# Substitutions in a minibinder against cysteine dioxygenase

The target was cysteine dioxygenase from Flavobacteriales.

Target sequence: MSDKKDYSRILKNFDIDKLDFSEVENWLPNSYTRNCFYRDQYFELILICWDEDQQTEIHDHDGEDCWVYILEGEMEEDFYKLDNVGKLKLCSTNIIKHNQLTRADKFSEFHRLRNNSGKRALSLHLYAKPIEQSLTYDETLGVLTKKKLRYDTYKPLNTLAKIN

Starting binder sequence: EEEEEEEEELFKLLFGFDDDDSEEAWEYLRELVKEFYELLKKMKDGDNEEMDEELFLLILLFVFLYRKVLKKEKKKQ

Every structure and effect on binding reported here came from computation, not experiment.

## F15E/Y37G/E54N/F62Y

In the starting template, binder F15 touched target I10, E54 touched target L11, and F62 lay against target L160 and I163. Binder Y37 hydrogen-bonded to target Y38 and D40 and rested on Y42 and F43. F15E/Y37G/E54N/F62Y — predicted call: no real difference.

The pose shifted. Binder N54 still reached target L11, but E15 and G37 only grazed the target, and Y62 made no steady contact. These losses did not explain the level result. The template was kept.

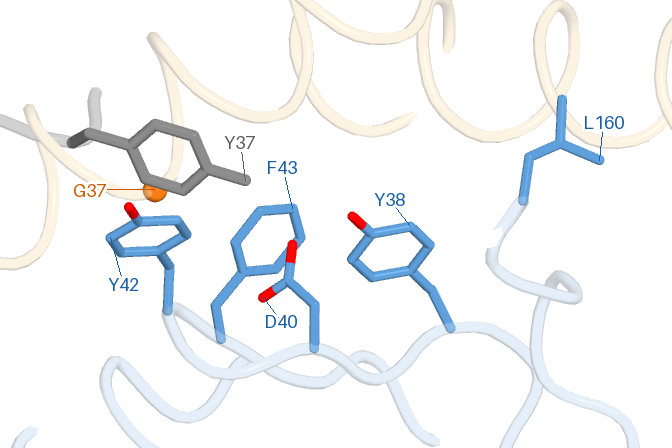
Y37G near target Y38, D40, Y42 and F43, with the old side chain gray, the new one orange and target residues blue. These views use one predicted model apiece and draw its polar contacts as dashes; a bond that most other predictions lack is treated as absent in the text.

## Y37R

This substitution replaced only the tyrosine that bonded to target Y38 and D40. Basically, Y37R pushed predicted binding neither up nor down.

In a shifted pose, binder R37 formed a salt bridge with target D40, hydrogen-bonded to N164 and still lay against Y42 and F43. Arginine's long chain and charged tip apparently covered both roles of tyrosine, packing and polar bonding. The mutant was not adopted.

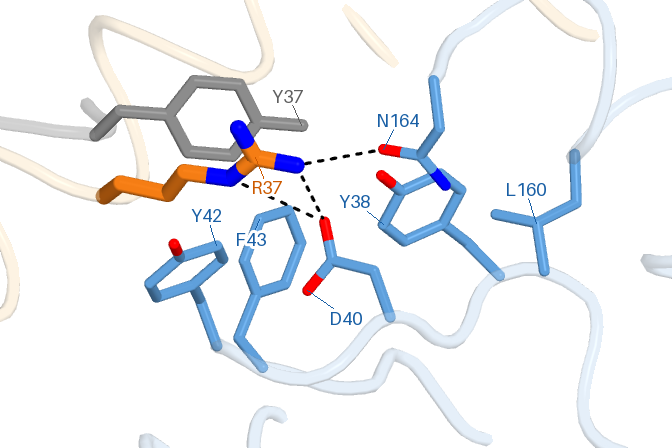
Y37R beside target D40, Y42, F43 and N164.

## F36Q/K44E/L61Y/R67Q

Binder F36 touched target F43 and L126, and binder L61 touched target F14. Binder K44 and R67 formed salt bridges with target E64 and E23, respectively. Through F36Q/K44E/L61Y/R67Q the binder was modified, and its computed affinity held roughly steady.

Binder Y61 stayed on target F14, Q36 brushed target K4, E44 approached the like-charged target D65, and Q67 bonded to the backbone of target D20. The binder took a different pose, which may have offset the lost salt bridges. The template stood.

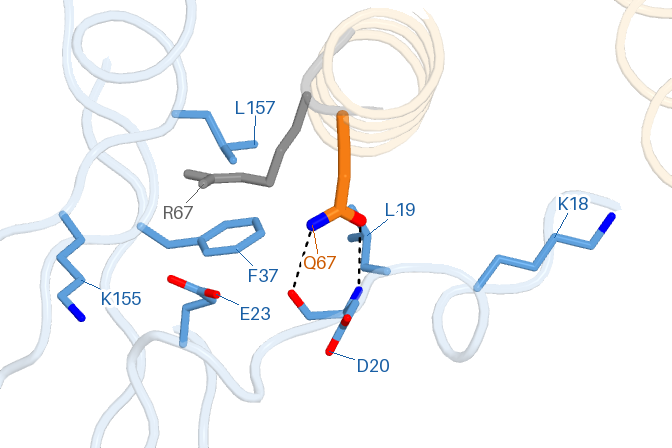
R67Q among target D20, E23, F37 and L157.

## L60F

Binder L60 sat among target I16, L19, F37 and L124. There was reason to expect that L60F made binding weaker.

No reliable pose emerged, so new contacts could not be read. Plausibly, the rigid ring was too bulky for a hydrophobic patch that leucine already filled. Leucine stayed.

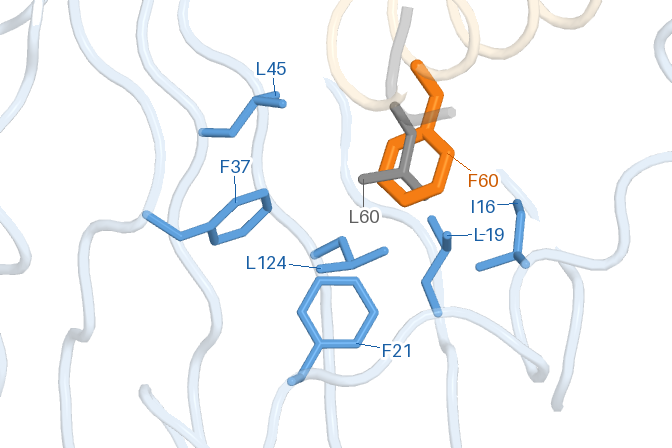
L60F with target I16, L19, F37 and L124.

## E35V/V63S/F64A/Y66F

Binder E35 hydrogen-bonded to target Y7. On the binder's third helix, V63 touched target F37, Y38 and L45; F64 covered target L19, D20, F21 and F37; and Y66 met target L157 and I163. E35V/V63S/F64A/Y66F — predicted call: far worse.

The mutant could not be placed with confidence and was dropped. Removing the broad aromatic surface of binder F64 was a plausible cause, but no substitution was isolated.

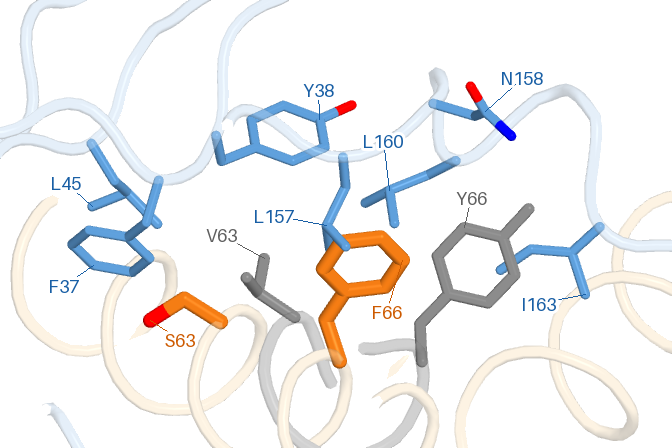
V63S and Y66F laid onto the template's pose, near target F37, Y38, L157 and I163.

## F11I

Binder F11, in the first helix, had no stable target contact. Basically, F11I left modelled binding about where it was.

Isoleucine made no stable contact either, as suited a hydrophobic exchange away from the interface. The template was unchanged.

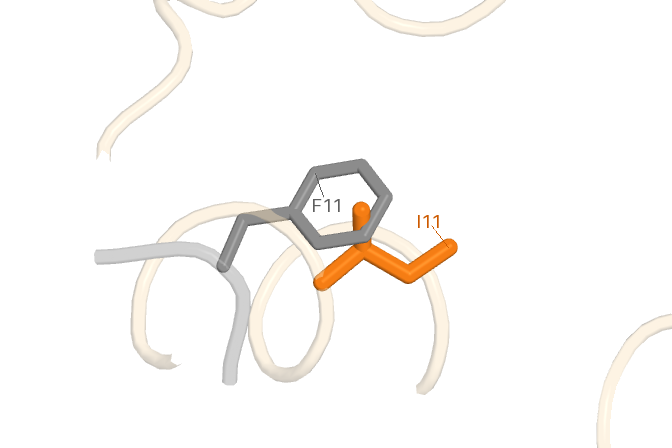
F11I, with no target residue near enough to draw.

## L14Y/G46T/L60V/V63S

Binder L14 grazed target I10, N13 and F14, while binder G46 lay in a loop without a steady partner. Binder L60 and V63 occupied the hydrophobic surface around target F37. It was through L14Y/G46T/L60V/V63S that the binder was modified, and its predicted affinity rose.

The pose shifted, and binder Y14 settled against target F14 and L19. Binder V60 retained target I16, S63 retained target F37 and Y38, and T46 remained unengaged. The tyrosine may have added packing while the smaller third-helix residues let the binder reseat, although their shares could not be separated. V63S, also present in the earlier four-substitution mutant with F64A, was at least tolerable here. This mutant became the template.

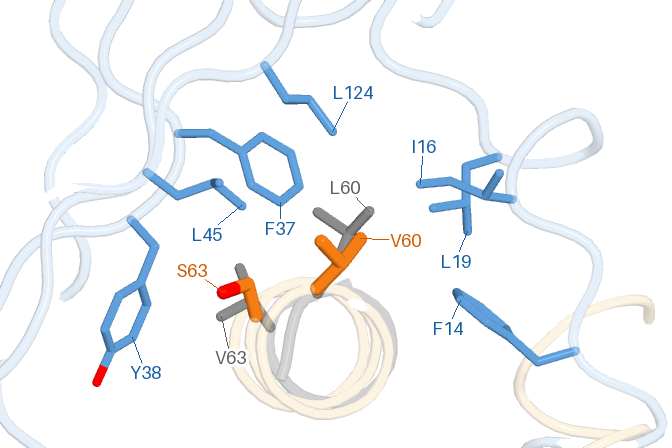
L60V and V63S facing target I16, L19, F37 and Y38.

## K74E

Binder K74, late in the third helix, only skimmed target N158. There was reason to expect that K74E made binding neither stronger nor weaker.

Binder E74 found no lasting partner, suggesting that charge mattered little at this edge. Lysine was retained.

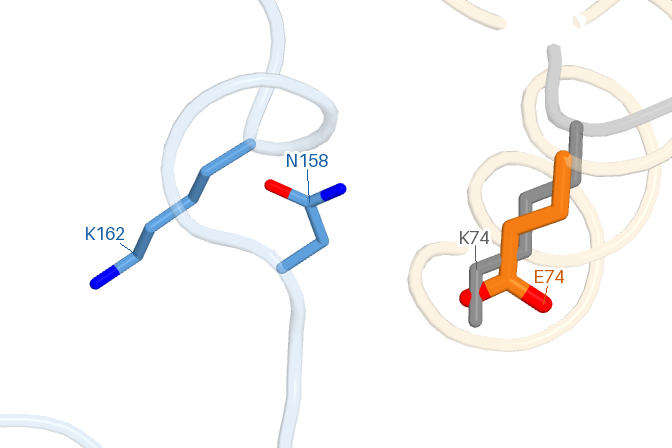
K74E near target N158 and K162.

## V33Q

Binder V33, in the second helix, made only glancing contact with target L160 and I163. V33Q — predicted call: better.

With a shift in pose, binder Q33 hydrogen-bonded to target D40 and packed against D40 and Y42. Binder E35 also gained a salt bridge with target K5. Glutamine probably helped by offering the target carboxylate a hydrogen-bond donor, which the short, nonpolar valine lacked. V33Q entered the template.

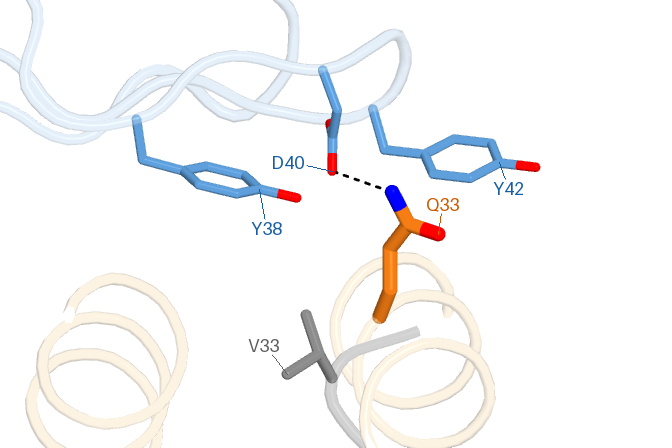
V33Q beside target Y38, D40 and Y42, with the old binder laid onto the new pose.

## F11I/N48D/L70A

In this template, binder F11, N48 and L70 all lacked steady target contacts. Basically, F11I/N48D/L70A pushed predicted binding upward.

Binder I11 and loop residue D48 stayed unengaged, but A70 tucked against target L157 and T159. Binder W26 also reached target T159, and Q33 bonded to the backbone of target I163. Alanine may have let the target's C-terminal segment approach more closely. F11I had been neutral earlier, but L70A was never tried alone. All three substitutions were carried forward.

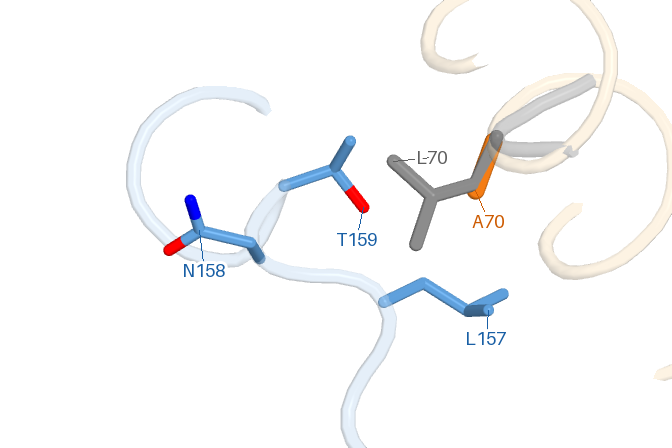
L70A next to target L157, N158 and T159.

## E3P/L40I/E54Q/F56A

Binder E3 had no steady partner, L40 touched target F43 and W67, and E54 touched target L11. Binder F56 spanned target Y69, L101, L124 and L126. The binder was modified through E3P/L40I/E54Q/F56A, and its computed affinity fell sharply.

In a shifted pose, binder A56 kept only target Y69 and L101, I40 moved to target L126 and A128, and Q54 grazed target Y7. Losing the ring probably left a hydrophobic hollow underfilled, though binder P3, off the interface, could also have disturbed its helix. The template was kept.

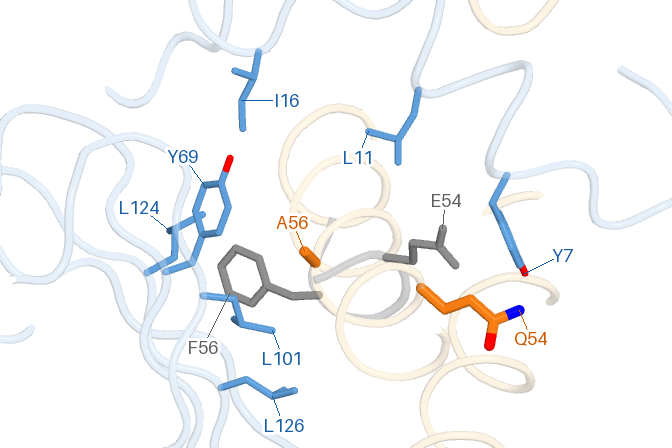
F56A and E54Q with target L11, Y69, L101, L124 and L126.

## R30K/L32I/K34E

Binder R30 bonded to the backbone of target K162 and lay against I163. Binder L32 touched target Y7, while K34 had no steady contact. There was reason to expect that R30K/L32I/K34E weakened binding.

Binder K30 merely brushed target L160, I32 and E34 held no partners, and Q33 lost target I163. Even conservative exchanges alter geometry: lysine lacks arginine's broad hydrogen-bonding group, and isoleucine branches nearer the backbone than leucine. Either could have contributed. The mutant was set aside.

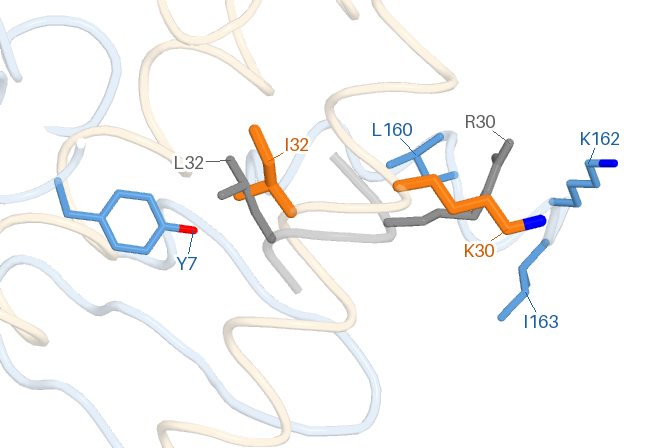
R30K and L32I near target Y7, L160, K162 and I163.

## W26D/E31T/F62L/A70M

Binder W26 rested on target T159 and K162, E31 paired with target K5, F62 met target Y38 and F43, and A70 touched target L157 and T159. W26D/E31T/F62L/A70M — predicted call: much worse.

The pose moved, binder D26, T31 and L62 all disengaged, and M70 kept only target L157. Removing two aromatic contacts and a salt bridge together was the likely cause, with individual costs unresolved. None was adopted.

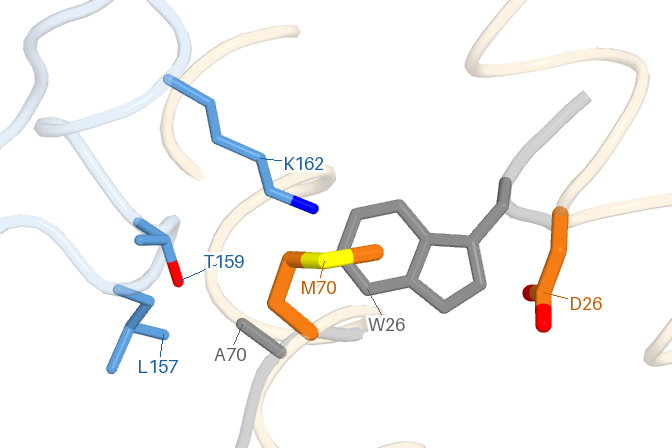
A70M and W26D beside target L157, T159 and K162.

## L57E

Binder L57 nestled against target L11, F14 and I16. Basically, L57E pushed modelled binding steeply downward.

In a shifted pose, binder E57 left target F14 and I16, touching Y7 and L11 and hydrogen-bonding to S8. That bond probably could not repay the cost of stripping water from a carboxylate on a hydrophobic surface. Leucine remained.

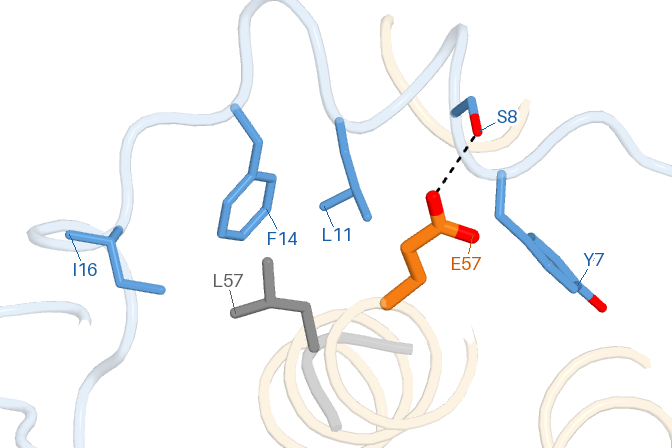
L57E among target Y7, S8, L11, F14 and I16.

## L57Q

The same binder leucine, on target L11, F14 and I16, was replaced with glutamine. Through L57Q the binder was modified, and its predicted affinity held about steady.

Binder Q57 still lay against target L11 and F14. Because glutamine resembles glutamate in size, the comparison pointed to negative charge, more than polarity, as the problem with L57E. The template was retained.

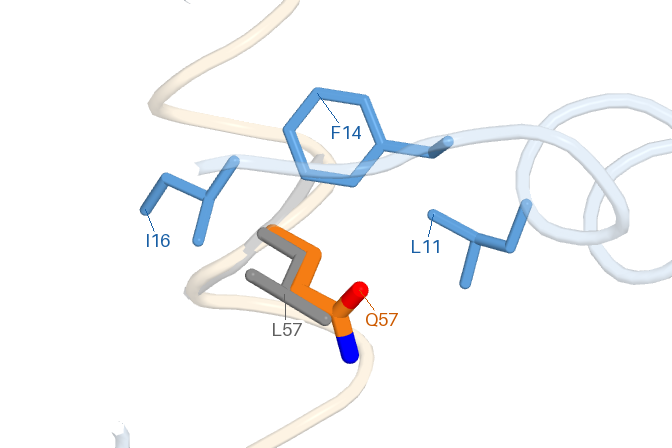
L57Q against target L11, F14 and I16.

## The resulting design

The best design carried F11I/L14Y/V33Q/G46T/N48D/L60V/V63S/L70A. It was predicted to bind far better than the starting binder, with a confidently modelled interface.

Final sequence: EEEEEEEEELIKLYFGFDDDDSEEAWEYLRELQKEFYELLKKMKDTDDEEMDEELFLLIVLFSFLYRKVAKKEKKKQ

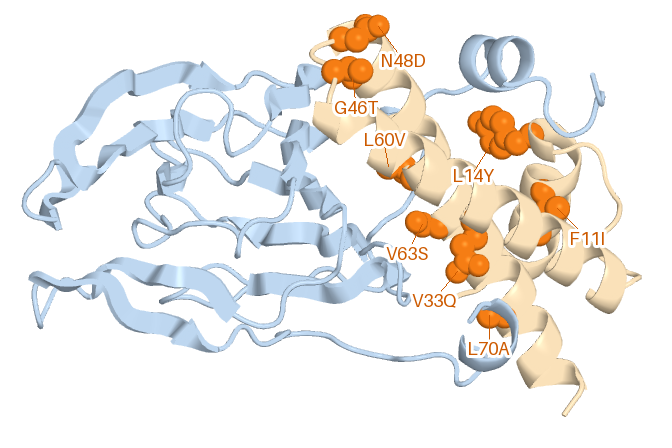
The final complex, with the target pale blue, the binder pale orange and side chains that differ from the start as orange spheres.

## What the predictions favored

The predictions favored a largely hydrophobic third helix on the binder: aromatic F56 against target Y69, L101, L124 and L126, aromatic F64 against target L19, F21 and F37, and an uncharged residue at 57 facing target L11 and F14. Small side chains at binder 60, 63 and 70 and tyrosine at 14 accompanied gains, though only within combined mutants.

Around that core, the clearest preference was binder glutamine at 33, bonding to target D40. Binder W26 and R30 held the target's C-terminal segment, binder E31 and E35 paired with target K5, and binder R67 and K71 paired with target E23.

The predictions disfavored phenylalanine at binder 60 and, strongly, glutamate at 57. Combined mutants also argued, less directly, against stripping the rings from binder W26, F56, F62 or F64, or altering binder R30 and L32.